The binder covered a mostly helical surface of a phage head-tail connector protein from Eggerthellaceae, where hydrophobic side chains lay among charged ones, with loops at the edge. All structures and binding effects described here came from computation rather than measurement.

Target sequence: MELLDECRIAVRVASRSLDPELEMLIADAKRDMERVGVRPELLGDDAMDAMAKSAVVCFVKSHFGLDASPDERAFFEQSYRSHVAALLNSDANSASGGGAA

Starting nanobody, numbered sequentially like the target: QVQLVESGGGVVQTGDSLMLSCTVSGHTSSIKAMGWFRQTPRKQREFVAAISRTSGSTIYGNSVKGRFTVSRDNAKNMVYLRMNSLKPEDTAVYFCAVRLVLGLYLSEPSQYDYWGQGTQVTVSS

The predicted pose of the binder on its target:
């Protein structure tokens, strides 16, 4: 299942009319992960890392607008942060030259 | 507490281009998205465009897609709207707005937390 479809299901939106807004949230999540050190190779559309994909879904759910309670948003925000921390410490985030430095 | 001031409005001819600016001041670090809306007398505010502060990703209203471009300069706290191929139907007061919470429904005015006072754009034949 493609990431956009997963995010649409995760926020319980049936219509594709909100797809541009979901794509914006996905882009925001990827930019945030890159900023803190996640390698761009793990965030590509073709071969996205499974943990990175889960992080994006959490990010989108933490920013789900009118239907999410403050507690629900906080839970997914914390889950997002936990996924990103795990990703930063994963072998997949270690560049081929990372061990040499 | 965020203040917004639009500028760059005026009278132009059909087919002309115009660029609007929005200066954003105050507690700008909390801003997640910026949007442009427009309004004519007796009509509700129409969504024009929005841009993510974080990623720079953009969304456009159907009536302006392909003709208008929204952009931002986070270092200067500026939001811009470049309007090309202007038509008389684009005549309106244009408002800048900001949103402090990421989420869906960026086309809904009720989802925006702070608004400017507006700048008039008039497109003559």
């Amino acid at each position: 299942m493609e990431l956009l479809d997963e995010c649409r299901i995760a926020v319980r939106v049936a219509s594709r009319s909100l797809d541009p807004e979901l794509e914006m949230l996905i882009a925001d999540a990827k930019r945030d992960m890159e900023r803190v050190g996640v390698r761009p190779e793990l965030l590509g559309d073709d071969a996205m890392d499974a943990m990175a994909k889960s992080a994006v879904v959490c990010f989108v759910k933490s920013h789900f607008g009118l239907d999410a309670s403050p507690d629900e948003r906080a839970f997914f925000e914390q889950s997002y942060r936990s996924h990103v921390a795990a990703l930063l410490n994963s072998d997949a985030n270690s560049a081929s030259g990372g061990g040499a430095a | 507490q965020v203040q917004l001031v639009e500028s760059g409005g005026g009278v132009v001819q059909t087919g002309d281009s115009l660029m609007l600016s929005c200066t954003v001041s105050g507690h700008t670090s909390s801003i997640k998205a910026m949007g442009w809306f427009r309004q004519t007398p007796r009509k509700q505010r129409e969504f024009v465009a929005a841009i993510s502060r974080t990623s720079g990703s953009t969304i456009y209203g159907n009536s302006v897609k392909g003709r208008f471009t929204v952009s931002r300069d986070n270092a200067k706290n500026m939001v811009y709207l470049r309007m090309n191929s202007l038509k008389p139907e684009d005549t309106a007061v244009y408002f800048c707005a900001v949103r402090l919470v990421l989420g869906l429904y960026l086309s809904e005015p009720s989802q925006y937390d702070y608004w400017g006072q507006g700048t008039q754009v008039t497109v003559s034949s």

The binder's CDR2 lay along target residues Pro20 to Arg31, while its CDR3 reached from Leu18 and Glu21 across to Phe59, His63, Phe64 and Leu66. Each mutant was made from the working design, the best binder so far, and compared with it.

The first mutant changed serine 52 to threonine and leucine 106 to phenylalanine. Ser52 had touched target Met24 and hydrogen-bonded to Asp28; Leu106 had touched Met24 and Glu21, bonding to the latter through its backbone. This was predicted to be a much weaker binder. No reliable pose emerged, and either larger side chain might have crowded the helix.

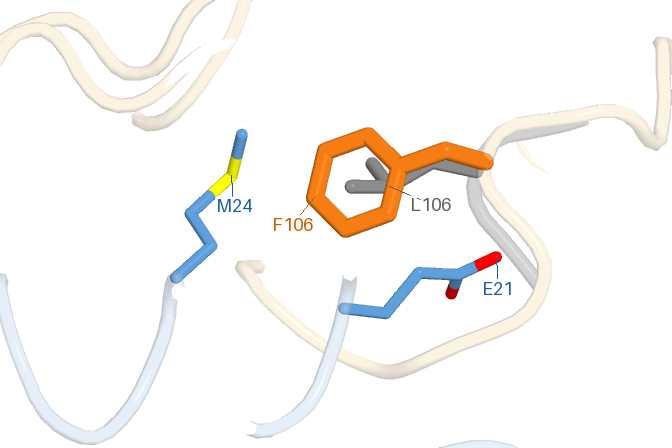
Leucine 106 to phenylalanine overlaid on the earlier pose near Glu21 and Met24, with the old side chain gray, the new one orange and target residues blue. Dashes in these pictures mark polar contacts in a single prediction; the text goes by what most predictions agree on, which may be fewer bonds.

Tyrosine 105 to glutamate replaced a residue that lay against target Leu18 and Leu66 and made a backbone hydrogen bond to Glu21. The prediction flagged a loss of affinity. The binder could not be placed with confidence, perhaps because the new carboxylate repelled Glu21.

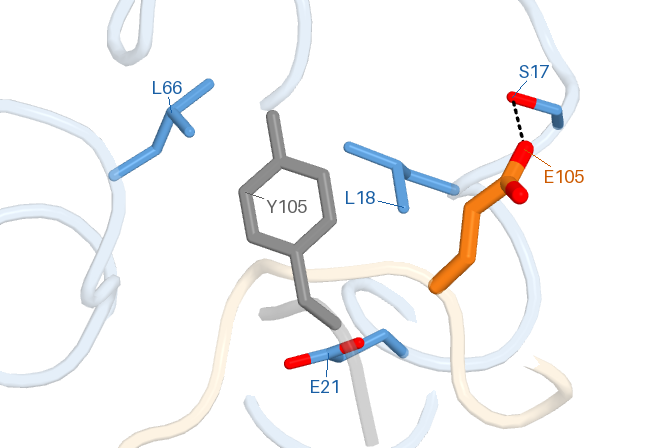
Tyrosine 105 to glutamate, with target Leu18, Glu21 and Leu66.

Glycine 103 to isoleucine added a side chain where the binder had only grazed target Glu21, Leu25, His63 and Gly65. Recognition was expected to improve, and this became the working design. Ile103 rested on Glu21, Met24 and Leu25 and formed a backbone-to-backbone hydrogen bond with His63. Covering that hydrophobic patch probably outweighed the contacts that binder residues Leu102 and Leu104 lost.

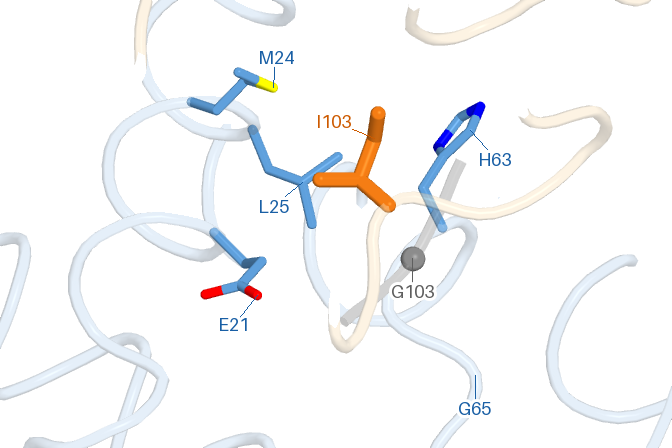
Glycine 103 to isoleucine, with target Glu21, Met24, Leu25 and His63.

Serine 52 to alanine was paired with leucine 102 to asparagine. The serine had bonded to target Asp28, and the leucine had touched His63, Gly65 and Arg73. For predicted binding, the pair was highly detrimental. No dependable pose remained; losing either the hydroxyl or the nonpolar cover might have been responsible.

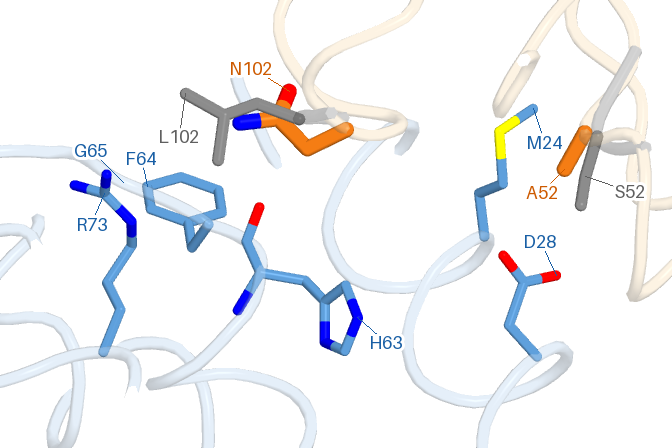
Serine 52 to alanine and leucine 102 to asparagine overlaid on the earlier pose, near target Asp28, His63 and Arg73.

Leucine 104 to arginine altered a side chain nestled against target Leu18, Phe64 and Leu66. Afterward, computed affinity was about the same, and the leucine was kept. Arginine still touched Phe64 and hydrogen-bonded to the Gly65 backbone, apparently an even trade for the lost hydrophobic contacts.

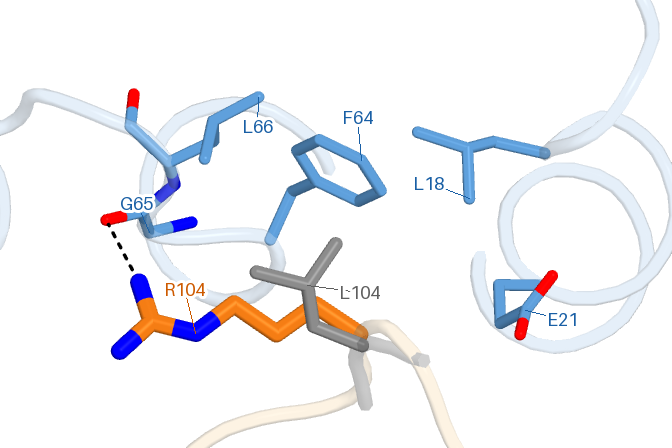
Leucine 104 to arginine, with target Leu18, Phe64, Gly65 and Leu66.

Next came tyrosine 105 to methionine with leucine 106 to phenylalanine. The old residues had touched target Leu18 and Met24 respectively, and both backbones had bonded to Glu21. The mutant ranked far below the working design as a predicted binder. Its pose was uncertain. Phe106 had now appeared in two poor mutants, though never alone.

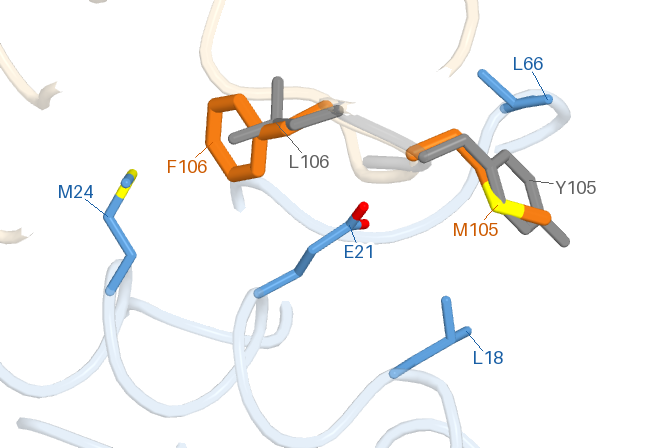
Tyrosine 105 to methionine and leucine 106 to phenylalanine, with target Leu18, Glu21 and Met24.

Another mutant combined isoleucine 51 to threonine and serine 55 to leucine. Ile51 had scarcely reached target Met24, whereas Ser55 had touched Ala27 and bonded to Asp28 through both backbone and side chain. It was modelled as by far the weaker binder, with no trustworthy pose. Leucine could not replace the hydroxyl's bond, although Thr51 might also have unsettled the loop.

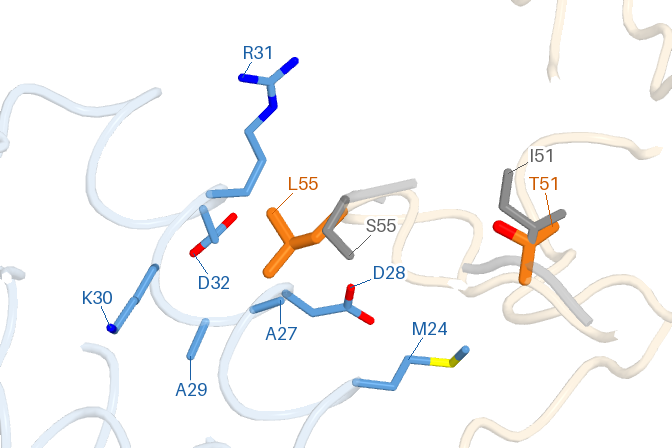
Isoleucine 51 to threonine and serine 55 to leucine overlaid on the earlier pose, near target Met24, Ala27 and Asp28.

Serine 55 to glycine, leucine 102 to tyrosine and leucine 104 to isoleucine came together. The old residues had met target Ala27 and Asp28; His63, Gly65 and Arg73; and Leu18, Phe64 and Leu66, respectively. A large affinity loss was predicted. Without a credible pose the cause stayed open, though a hydroxyl facing Asp28 was again missing.

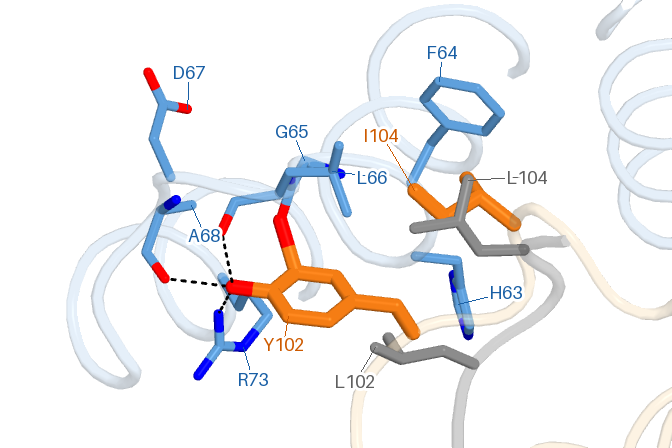
Leucine 102 to tyrosine and leucine 104 to isoleucine, with target His63, Phe64, Leu66 and Arg73.

Threonine 54 to valine accompanied valine 101 to threonine and isoleucine 103 to leucine. Thr54 had touched target Asp28 and Arg31, Val101 had brushed His63, and Ile103 had covered Glu21, Met24 and Leu25 while bonding to His63. Recognition was expected to deteriorate. Val54 kept the same partners, but Thr101 had no steady contact, Leu103 lost Glu21 and the His63 bond, and Leu104 left target Leu18. A shifted CDR3 seemed the likeliest cause.

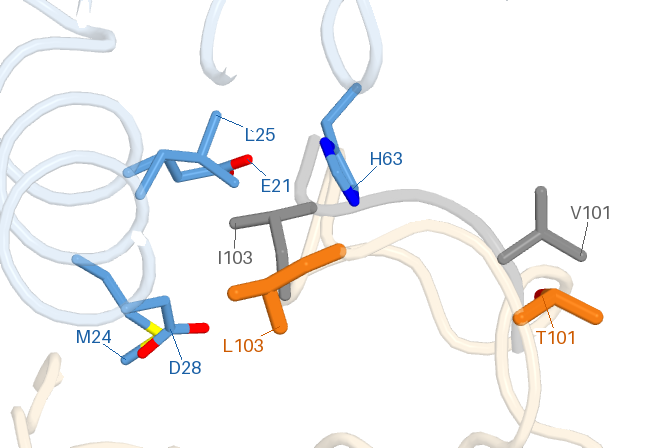
Valine 101 to threonine and isoleucine 103 to leucine, with target Glu21, Met24, Leu25 and His63.

Threonine 54 to leucine was tried with leucine 104 to arginine. Thr54 had rested on target Asp28 and Arg31, and Leu104 on Leu18, Phe64 and Leu66. The pair was computed to benefit binding, and both mutations were carried forward. Leu54 additionally reached Arg35, while Arg104 touched Phe64 and Leu66 and bonded to the Gly65 backbone. Since Arg104 alone had been neutral, the gain probably came from Leu54, whose length suited the hydrocarbon stems of the target's arginines.

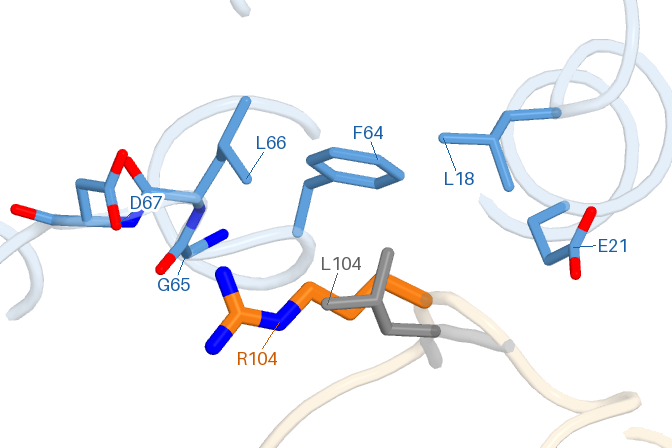
Leucine 104 to arginine, with target Phe64, Gly65 and Leu66.

Leucine 102 to glutamate put a charge on a residue touching target His63 and Gly65. After this mutation, predicted affinity was lower. Glu102 kept both contacts and even formed a salt bridge with Arg73, which perhaps did not repay the cost of stripping water from a carboxylate.

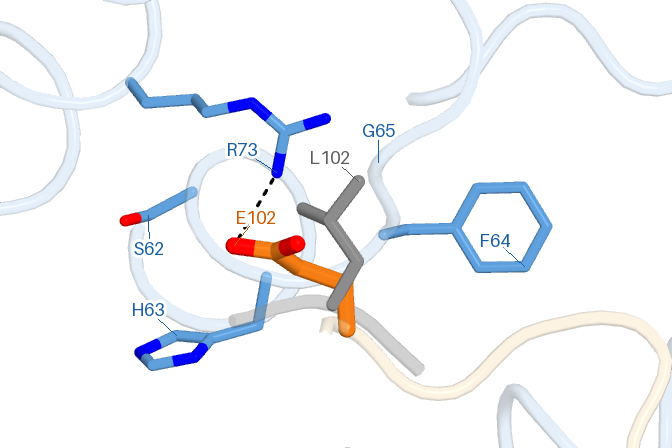
Leucine 102 to glutamate, with target His63, Gly65 and Arg73.

Tyrosine 105 to glycine, serine 107 to tyrosine and glutamine 111 to arginine followed. Tyr105 had touched target Leu18 and Leu66, Ser107 had skimmed Glu21, and Gln111 had no lasting contact. The mutant ranked above the working design in predicted binding and replaced it. Gly105 bonded to Glu21 through its backbone, Tyr107 lay against Glu21, and Arg111 reached Leu66. The binder's Arg104 gained a salt bridge to Glu21, while Ile103 lost its His63 bond. Closer wrapping of Glu21 plausibly helped, but no single mutation could be credited.

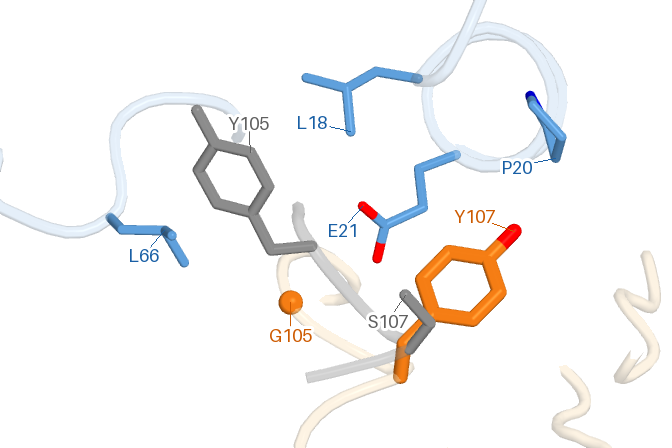
Tyrosine 105 to glycine and serine 107 to tyrosine, with target Leu18, Glu21 and Leu66.

Threonine 58 to tyrosine was combined with arginine 104 to asparagine and tyrosine 107 to proline. Thr58 had just brushed target Met24; Arg104 had touched Phe64 and Leu66 and salt-bridged to Glu21, which Tyr107 also covered. This was predicted to bind much more weakly. Tyr58 added no contact, Asn104 kept only Phe64, and Pro107 hardly reached Glu21, suggesting that the shorter CDR3 side chains had loosened the hold on that glutamate.

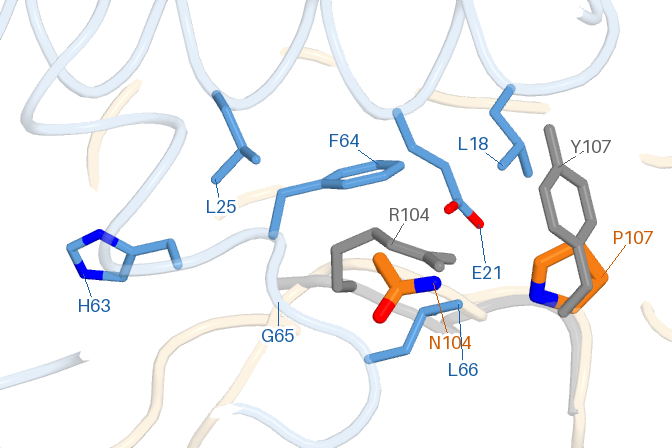
Arginine 104 to asparagine and tyrosine 107 to proline, with target Glu21, Phe64 and Leu66.

Leucine 54 to arginine came with serine 57 to alanine and isoleucine 103 to glycine. Leu54 had touched target Asp28, Arg31 and Arg35, Ser57 had touched Met24, and Ile103 had covered Met24, Leu25 and Asp28. The prediction flagged a large affinity loss. Ala57 kept its contact, but Arg54 exchanged Arg35 for Asp32, Gly103 made only glancing contacts, and the Arg104 salt bridge disappeared. Positive charge beside the target's arginines might have hurt, though it was not tested separately.

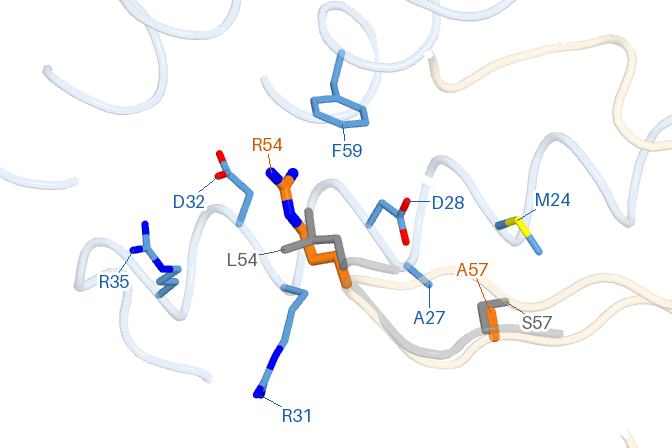
Leucine 54 to arginine and serine 57 to alanine, with target Met24, Arg31, Asp32 and Arg35.

Arginine 104 to glycine and glycine 105 to aspartate changed two partners of target Glu21, held by a salt bridge and a backbone hydrogen bond respectively. Recognition was expected to deteriorate sharply. Gly104 made little contact, Asp105 sat close to Glu21, and the binder's Ile103 slipped off Met24 and Leu25. Charge attraction had probably given way to repulsion.

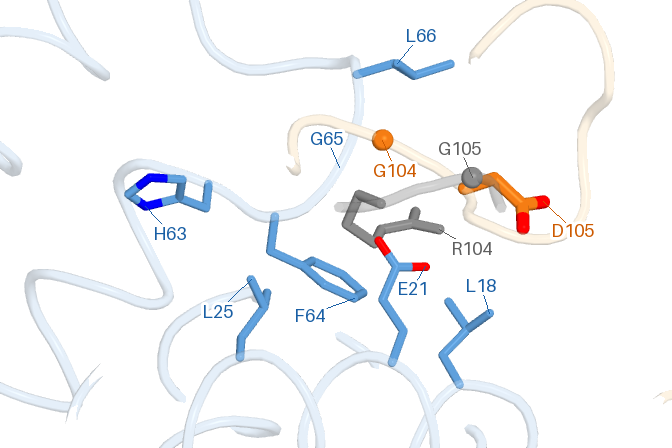
Arginine 104 to glycine and glycine 105 to aspartate, with target Glu21, Phe64 and Leu66.

Serine 52 to aspartate was paired with tyrosine 107 to phenylalanine. Ser52 had touched target Met24 and bonded to Asp28, and Tyr107 had leaned on Glu21. For modelled binding, the pair was detrimental. The binder adopted a different pose, with Asp52 touching target Phe75 and bonding to Ser79, and Phe107 grazing Ser69. Repulsion from Asp28 could have driven the move.

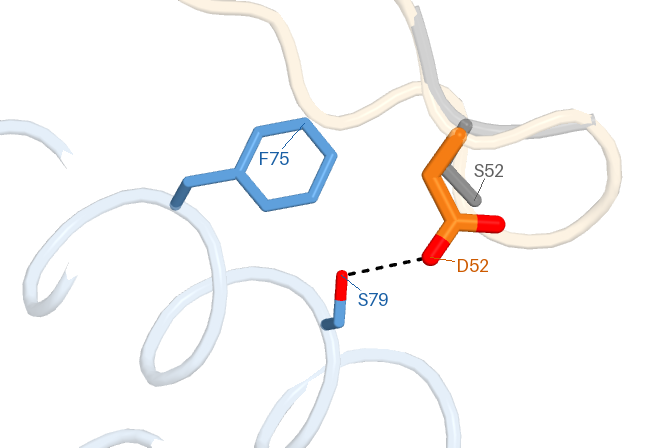
Serine 52 to aspartate near target Phe75 and Ser79, with the old binder overlaid on the new pose.

Isoleucine 103 to glycine was then tried with leucine 106 to asparagine. Ile103 had covered target Met24, Leu25 and Asp28; Leu106 had touched Met24 and bonded to Glu21 through its backbone. Predicted affinity was higher afterward, and both mutations entered the working design. Asn106 kept the backbone bond and added a side-chain hydrogen bond to Glu21, which the binder's Ile59 also touched again. Gly103 made little contact, and Arg104 lost its salt bridge. The amide suited an acidic neighbor, but the contacts did not fully explain the gain.

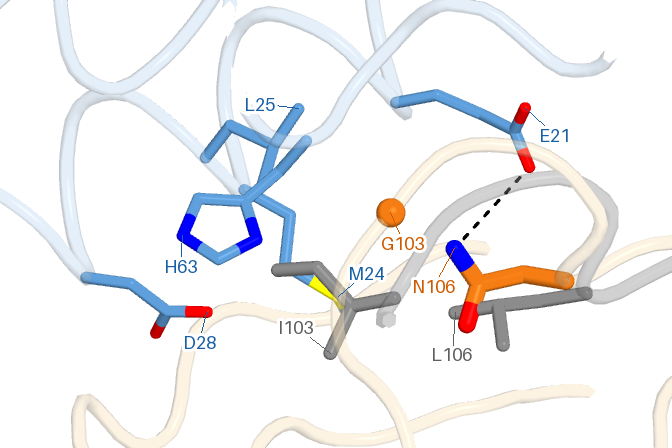
Isoleucine 103 to glycine and leucine 106 to asparagine, with target Glu21, Met24 and Leu25.

Serine 52 to tryptophan and serine 55 to glycine replaced both residues that hydrogen-bonded to target Asp28. The mutant ranked far below the working design as a predicted binder. No convincing pose was found, consistent with losing both hydroxyls and forcing a bulky ring against the helix.

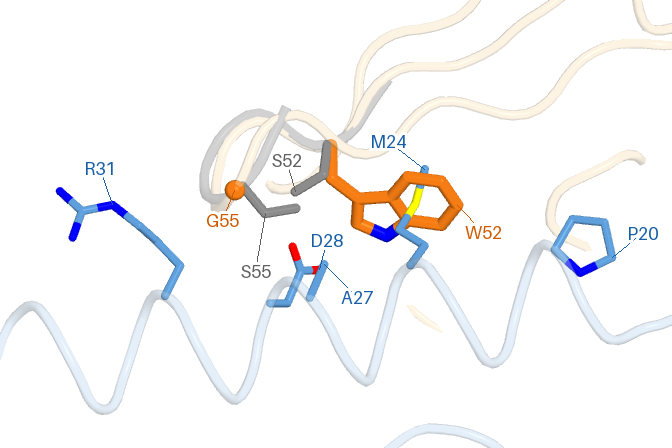
Serine 52 to tryptophan and serine 55 to glycine overlaid on the earlier pose, near target Met24, Ala27 and Asp28.

Glycine 105 to leucine added a side chain to a residue whose backbone bonded to target Glu21. This was computed to be a much weaker binder. The bond survived and the binder's Asn106 gained packing against Glu21, but Tyr107 lost its contact there. The remodelled loop may have had little room at a position that once held tyrosine, though these small contact changes hardly accounted for so large a loss.

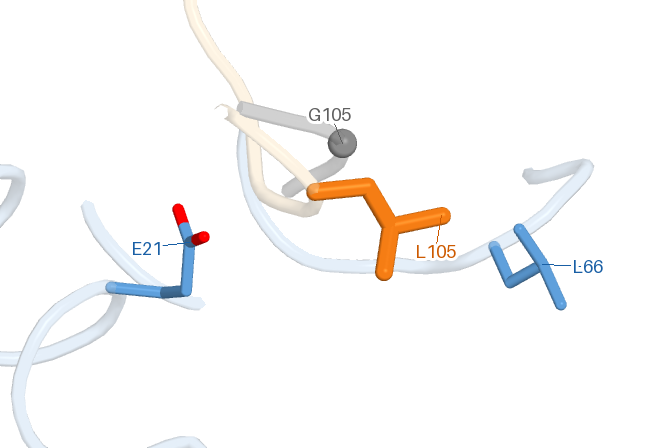
Glycine 105 to leucine, with target Glu21 and Leu66.

The best design overall was therefore the one that introduced Asn106. It differed from the start by Leu54, Arg104, Gly105, Asn106, Tyr107 and Arg111, with position 103 back to glycine. It had a confidently modelled interface and was predicted to bind far better than the start.

Final sequence: QVQLVESGGGVVQTGDSLMLSCTVSGHTSSIKAMGWFRQTPRKQREFVAAISRLSGSTIYGNSVKGRFTVSRDNAKNMVYLRMNSLKPEDTAVYFCAVRLVLGRGNYEPSRYDYWGQGTQVTVSS

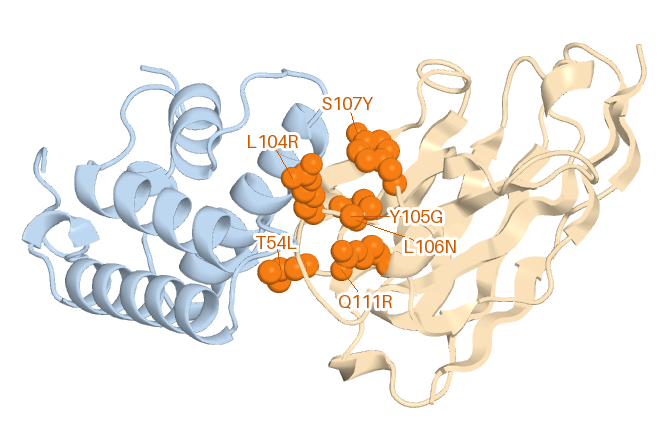
The final complex, with the target pale blue, the binder pale orange and side chains that differ from the start as orange spheres.

The predictions favored a binder that held two target carboxylates, Asp28 and Glu21. At Asp28, they favored small hydroxyl side chains at binder positions 52 and 55; every mutant replacing either serine fared worse, though always alongside other mutations. Leucine at 54 suited the stems of target Arg31 and Arg35, while the binder's Ser57 and Ile59 covered Met24.

Around Glu21, the favored arrangement was a long arginine at binder position 104 that also reached target Phe64 and Leu66, glycine at 105 bonding through its backbone, a hydrogen-bonding asparagine at 106 and a covering tyrosine at 107. Leucine was preferred at 102, against target Phe59 and His63. Position 103 depended on context: isoleucine helped the starting loop, but glycine served alongside Asn106.

The predictions argued against acidic residues at binder positions 52 and 105, near the target's own acids, against glutamate at 102 despite its salt bridge, and against leucine at 105 in the final loop. Arginine at 54, phenylalanine at 106 and glycine or asparagine at 104 also looked best avoided, although those were seen only in combination with other mutations.